# Reading a minibinder's interface through its substitutions

An isoleucine on the target, an anti-sigma factor antagonist from Burkholderiales, meets both helices of a 64-residue minibinder, offering its side chain for packing and its backbone for a hydrogen bond.

Target sequence: MTTTATYKAIGRLDTLNASAVEKNLLALLVDDVQSITMDLSELDFISSAGLRVLLVVAKAAKAKGGKLLVQSLKPSVFEVIKISGFDRIITVQA

Starting binder: SDEEDNEMIRELIRISPRNIRRLRRELRRKEREGEDKKEIERLRALIKLLAELIVIYERILASN

Backbone model:
């Protein structure tokens, strides 16, 4: 049985909040939860530290047999995901 | 597995220099044409971000 948790990121995902966001996302991967869907509709900015968080969480979900999916990306964040190659690590739903 | 994860990170390291080279060519073209300063700043920011990502990826591989 596969269960998906959701997480909404707002504003910025950068060095200032990366550790807290990482801890919160990893805490969702308990019990039967194998996958996370991140709503990025209100995320305006993501830094390299933020991309590292996505990598760590994607690896953790994959280890449980699930995945990290991101959705509703604003154009500037979408460009960062594409140029970084992160669309090969995570599932992107426009 | 740890081996699959490391291979994925190696692929990202391999792709980043190609994208950096492409962005640098586009940046030079924009600078020669004397166009849109905002586009030049965007290209510079993307190049910087990719360079930072390479360092992050290398640190992850070093820690296994």
């Amino acid at each position: 049985m596969t269960t998906t948790a959701t997480y909404k990121a707002i504003g910025r995902l950068d060095t200032l909040n990366a550790s807290a966001v990482e801890k919160n996302l990893l805490a969702l991967l308990v019990d039967d939860v194998q996958s996370i869907t991140m709503d990025l509709s209100e995320l305006d900015f993501i830094s390299s530290a933020g991309l590292r968080v996505l990598l760590v969480v994607a690896k953790a979900a994959k280890a449980k047999g699930g995945k990290l999916l991101v959705q509703s990306l604003k154009p500037s964040v979408f460009e960062v995901i594409k140029i970084s190659g992160f669309d090969r690590i995570i599932t992107v739903q426009a | 597995s740890d081996e699959e994860d490391n291979e994925m990170i190696r692929e990202l390291i391999r792709i980043s220099p190609r994208n950096i080279r492409r962005l640098r060519r586009e940046l030079r073209r924009k600078e020669r044409e004397g166009e849109d300063k905002k586009e030049i700043e965007r290209l510079r920011a993307l190049i910087k971000l990719l360079a930072e990502l390479i360092v992050i990826y290398e640190r992850i591989l070093a820690s296994n």

That residue is target Ile83, part of a largely nonpolar surface bordered by charged side chains. All structures and outcomes here are computed predictions, untested by experiment. Each round alters the best binder so far, called the reference. Residues belong to the binder unless marked as the target's.

## Round 1

Q: Would you expect I9V and E11G to loosen the binder's hold?

A: No, the predicted hold tightens, and both are kept. In helix 1, Val9 grazes target Leu55, whereas Ile9 has no steady contact. Gly11 gives up glutamate's salt bridge to target Arg88, while Met8 gains packing against target Lys59. The helix may settle better, but neither substitution can be credited alone.

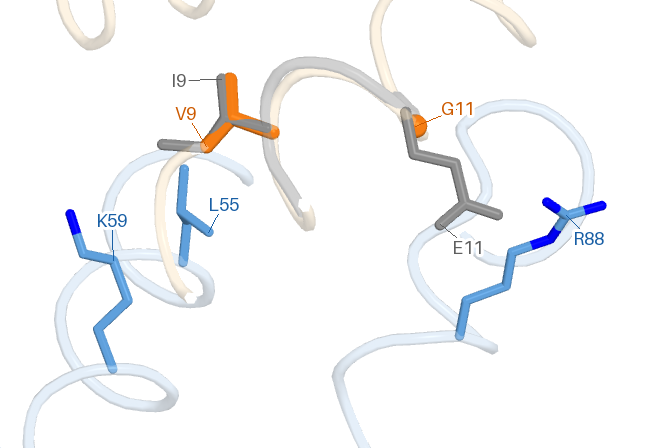
E11G and I9V, with old side chains gray, new ones orange, and target Leu55, Lys59 and Arg88 blue. Only one of the repeated predictions is pictured each time, with dashes for its possible hydrogen bonds; the text follows the consensus of the predictions, so the two can differ.

## Round 2

Q: Is D5Y with L12I an upgrade?

A: No, a predicted downgrade. Asp5 rests against target Lys59; Tyr5 adds a hydrogen bond to its backbone and reaches target Leu55 and Ala58. Ile12 keeps leucine's partners, target Gly85 and Ile89. However, Met8 loses target Lys59 and Ile89, and Ile15 loses target Arg88, suggesting a cost along helix 1.

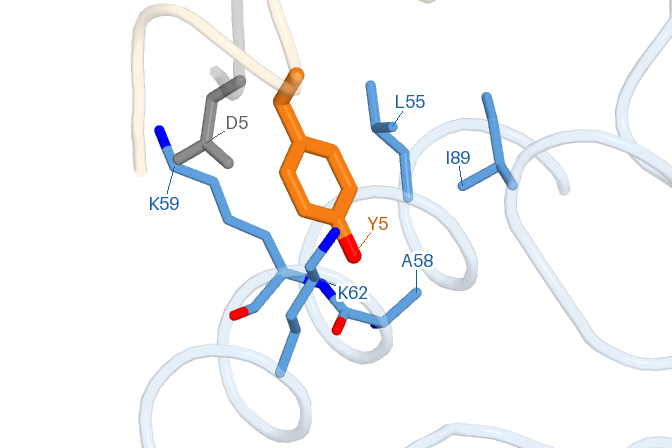
D5Y with target Leu55, Ala58, Lys59, Lys62 and Ile89.

## Round 3

Q: Does L12H leave binding unchanged?

A: No, predicted binding falls sharply. His12 still meets target Ile89 but loses target Gly85. A polar ring probably fits this patch less well than leucine's nonpolar branches.

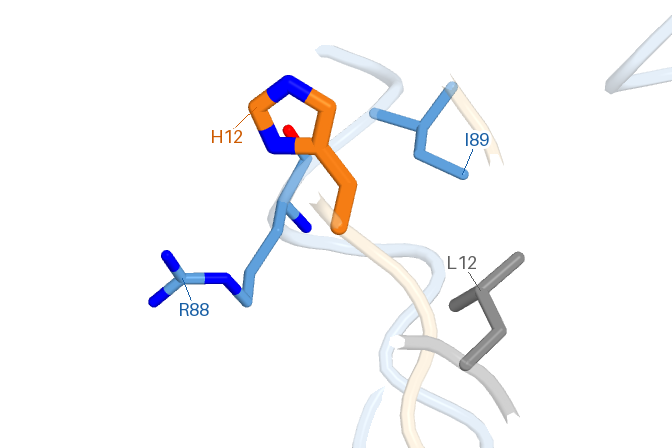
L12H with target Arg88 and Ile89, the old binder laid onto the new pose.

## Round 4

Q: Your budget covers only variants that improve binding. Does L50Y with Y57F and I60V qualify?

A: It doesn't; predicted binding drops steeply. In the reference's helix 2, Leu50 lies against target Ile83 and Ser84, Tyr57 meets target Leu55 and Phe86, and Ile60 skims target Leu55 and Lys59. The variant cannot be placed reliably, so contacts cannot identify the culprit.

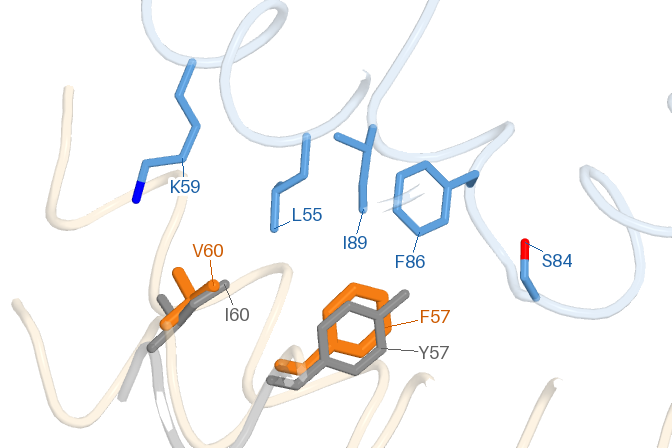
Y57F and I60V with target Leu55, Lys59, Ser84, Phe86 and Ile89.

## Round 5

Q: Is the binder improved by L50Q?

A: It appears not; modelled binding is far worse. Gln50 only brushes target Ile83 and Ser84, and Asn19 stops packing against that isoleucine. A new hydrogen bond from Tyr57 to the backbone of target Ser84 does not compensate. This spot seems to need leucine's nonpolar packing.

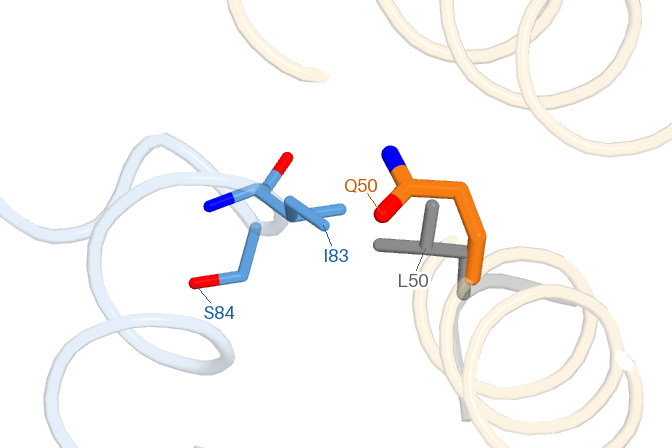
L50Q with target Ile83 and Ser84.

## Round 6

Q: Would you expect E52Y to loosen the hold?

A: Yes, the predicted hold loosens greatly. Glu52, in helix 2, packs against and hydrogen-bonds to target Ser48, which Tyr52 hardly reaches. Met8 also loses target Lys59. The bulky ring may matter more than the missing bond, perhaps by shifting the binder.

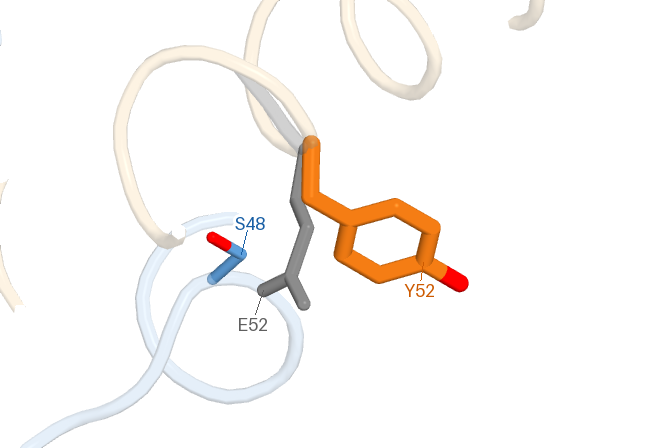
E52Y with target Ser48.

## Round 7

Q: Are I15Q, R42K and L49S together an upgrade?

A: No, a large predicted downgrade. In the reference, Ile15 leans on target Arg88, Arg42 pairs with target Glu79, and Leu49 covers target Ser47, Leu51 and Val80. Losing nonpolar surface from both helices is a plausible cause, but the variant has no dependable placement to confirm it.

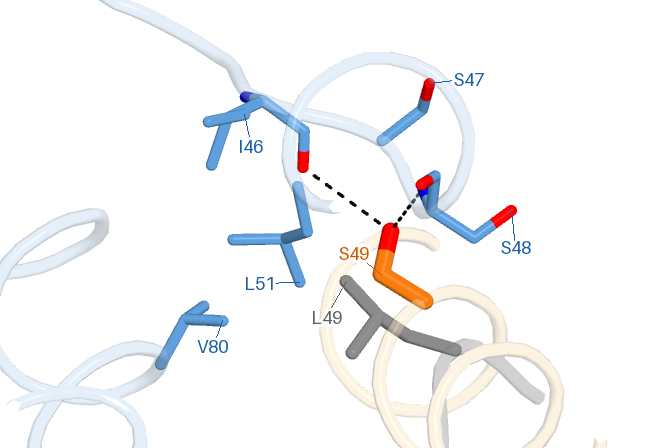
L49S with target Ile46, Ser47, Ser48, Leu51 and Val80.

## Round 8

Q: Do I15V and Y57H leave binding unchanged?

A: No, predicted binding rises, and both join the reference. Val15 trades packing on target Arg88 for light touches across target Ile83, Ser84, Gly85 and Arg88. His57 keeps target Phe86 but releases target Leu55. Smaller side chains may let neighbours settle in: Leu12 gains target Phe86, and Leu49 gains target Ser48.

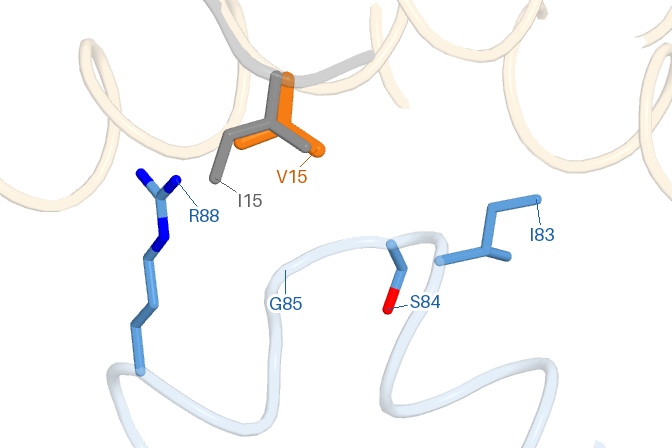
I15V with target Ile83, Ser84, Gly85 and Arg88.

## Round 9

Q: If you can afford only improvements, does N19S with D36P and E52D qualify?

A: It does; computed binding goes up, and all three carry forward. Ser19 preserves asparagine's packing and hydrogen bond to the backbone of target Ile83. The shorter Asp52 loses the hydrogen bond to target Ser48. Leu46 replaces Leu23 against target Ile83, and Leu49 leaves target Leu51. Pro36 makes no steady target contact but might stiffen the loop. Individual contributions remain unresolved.

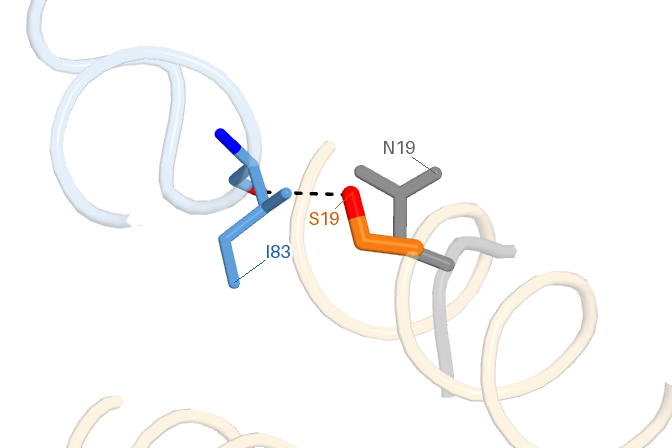
N19S with target Ile83.

## Round 10

Q: Is the binder improved by R10K and I13T?

A: It appears not; predicted binding worsens severely. Neither Arg10 nor Ile13 steadily touches the target, and the variant's position is uncertain, so contacts offer no explanation. Threonine might destabilize helix 1 or its packing within the binder.

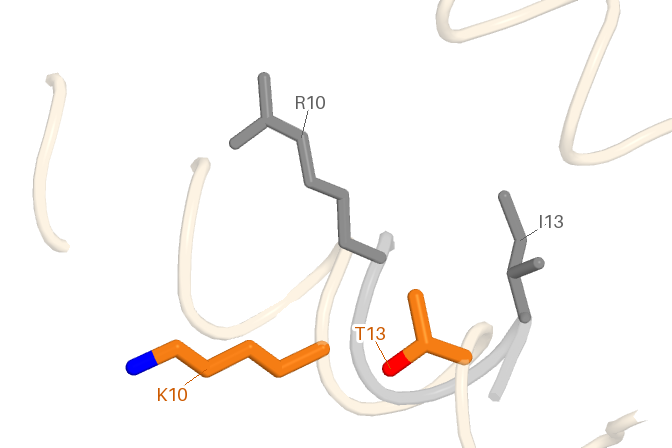
R10K and I13T laid onto the earlier design's pose, with no target residue close enough to draw.

## Round 11

Q: Would you expect R32A to loosen the hold?

A: No, the predicted hold is about the same, and the reference keeps Arg32. Neither side chain at this helix 1 position steadily engages the target, which fits the neutral result.

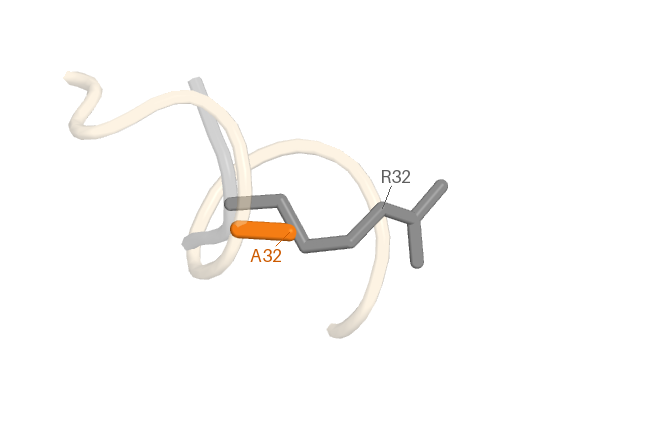
R32A, with no target residue close enough to draw.

## Round 12

Q: Is P17K an upgrade?

A: Yes, a predicted upgrade, and it is kept. Neither residue has a steady target contact, yet Asp5 gains a salt bridge to target Lys59. Proline lacks the backbone hydrogen that a helix uses for bonding, so lysine probably makes helix 1 more regular.

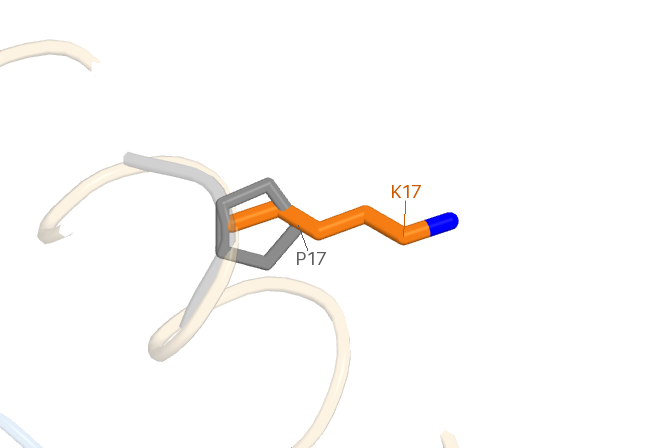
P17K, with no target residue within drawing range.

## Round 13

Q: Do M8Y, L46Y and H57F leave binding unchanged?

A: No, predicted binding goes down. Tyr8 keeps target Ile89 but exchanges methionine's packing on target Leu55 and Lys59 for a hydrogen bond to target Lys62. Tyr46 extends from target Ile83 to target Glu79 and Val80, while Arg42 loses its salt bridge to that glutamate. Phe57 adds target Leu55. The losses apparently outweigh the gains.

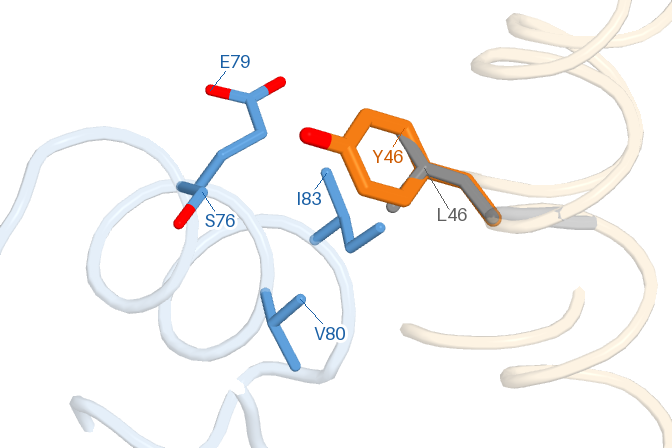
L46Y with target Ser76, Glu79, Val80 and Ile83.

## Round 14

Q: With funds only for better binders, does D5K with L50F and L53V qualify?

A: It doesn't; computed binding falls a long way, with no trustworthy arrangement of the complex. Lys5 could repel target Lys59, Phe50 could crowd target Ile83 and Ser84, and Val53 might fall short of Leu53's partners, target Ser48 and Leu51. These possibilities cannot be separated.

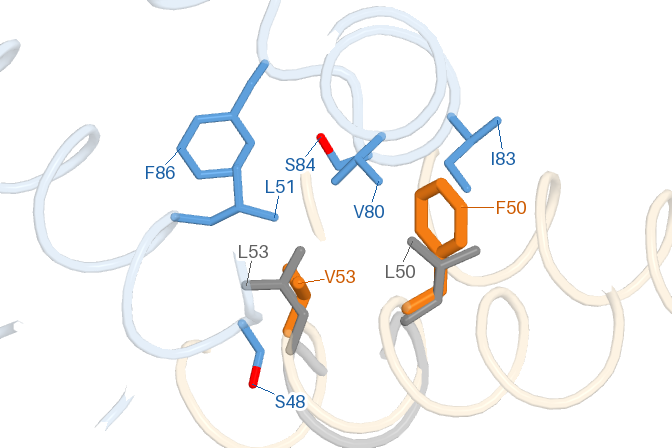
L53V and L50F laid onto the earlier design's pose, with target Ser48, Leu51, Val80, Ile83, Ser84 and Phe86.

## Round 15

Q: Is the binder improved by L12Y and R22V?

A: It appears not; predicted binding is much worse. Tyr12 gains target Leu55 but loses target Ile89, as does Met8. Asp5 and Val15 also lose packing, and Val22 lacks arginine's faint touch on target Ile83. The larger ring may displace helix 1, though R22V could contribute.

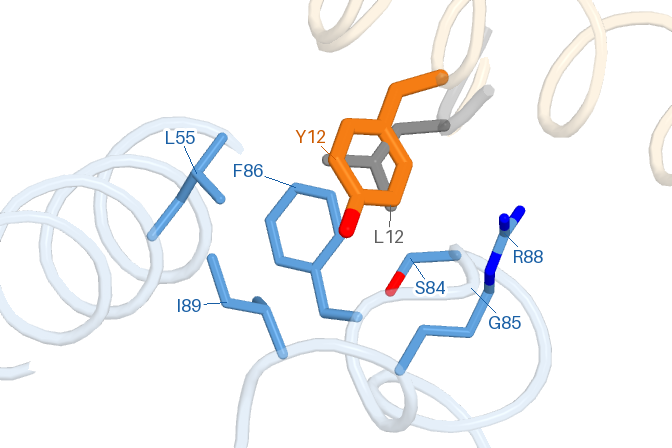
L12Y with target Leu55, Ser84, Gly85, Phe86, Arg88 and Ile89.

## Round 16

Q: Would you expect L46M and L50G to loosen the hold?

A: Yes, the modelled hold weakens greatly. Met46 adds target Glu79 and Val80, but Gly50 abandons target Ile83 and Ser84. Glycine probably leaves a gap and makes helix 2 less stable, although its effect is not isolated.

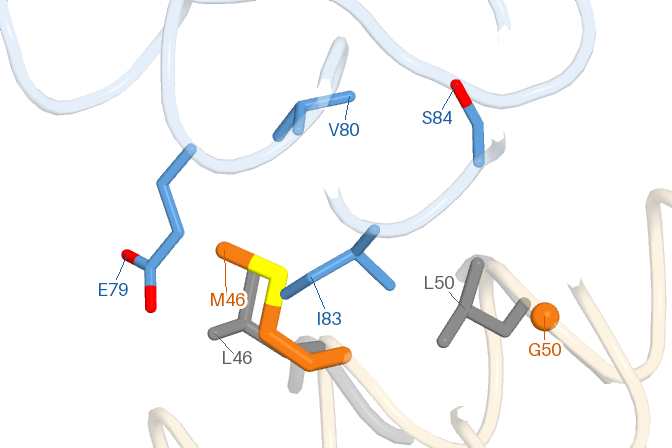
L46M and L50G with target Glu79, Val80, Ile83 and Ser84.

## Round 17

Q: Are M8L, S19W and R22M an upgrade?

A: No, a predicted downgrade. Leu8 retains only target Ile89 among methionine's partners. Trp19 lies against target Ile83 without serine's hydrogen bond, and Met22 has no steady contact. Val15 loses target Gly85 and Leu50 loses target Ser84, perhaps because tryptophan props the surfaces apart.

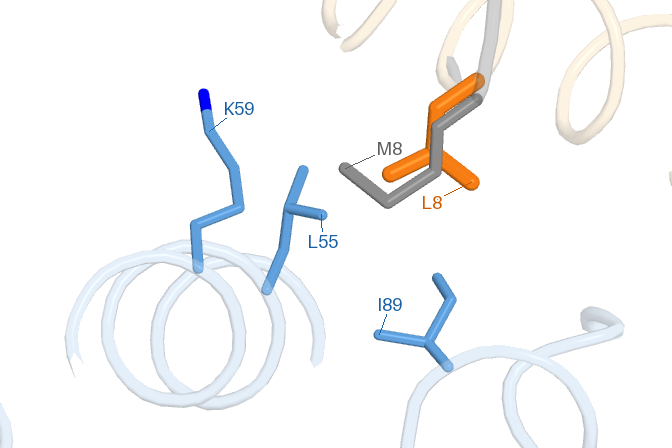
M8L with target Leu55, Lys59 and Ile89.

## What this target wants

The best design comes from round 12 and is predicted to bind far better than the start. It carries I9V, E11G, I15V, P17K, N19S, D36P, E52D and Y57H.

Final binder: SDEEDNEMVRGLIRVSKRSIRRLRRELRRKEREGEPKKEIERLRALIKLLADLIVIHERILASN

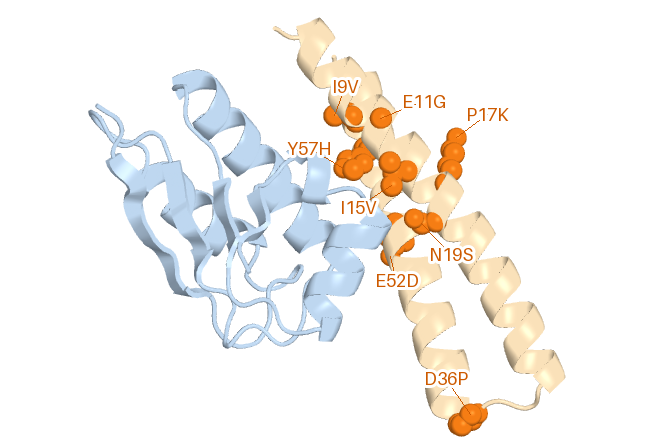
The final complex, target pale blue and binder pale orange, with side chains that differ from the start as orange spheres.

The predictions favor a leucine-rich core: Leu12 against target Gly85, Phe86 and Ile89, and Leu50 against target Ile83 and Ser84. Every variant replacing either fares worse. Leu46, Leu49, Leu53 and Ile56 extend the nonpolar face along helix 2, while flexible Met8 spans target Leu55, Lys59 and Ile89.

Around that core, they favor complementary charges, with Asp5 facing target Lys59 and Arg42 facing target Glu79. Modest side chains also suit, though each arrives alongside other substitutions: Val15 near target Gly85, Ser19 bonding to the backbone of target Ile83, Asp52 beside target Ser48, and His57 on target Phe86.

The predictions argue against proline within helix 1, polar or aromatic replacements for Leu12 and Leu50, tyrosine at binder position 52, and bulky additions that gain contacts at their neighbours' expense.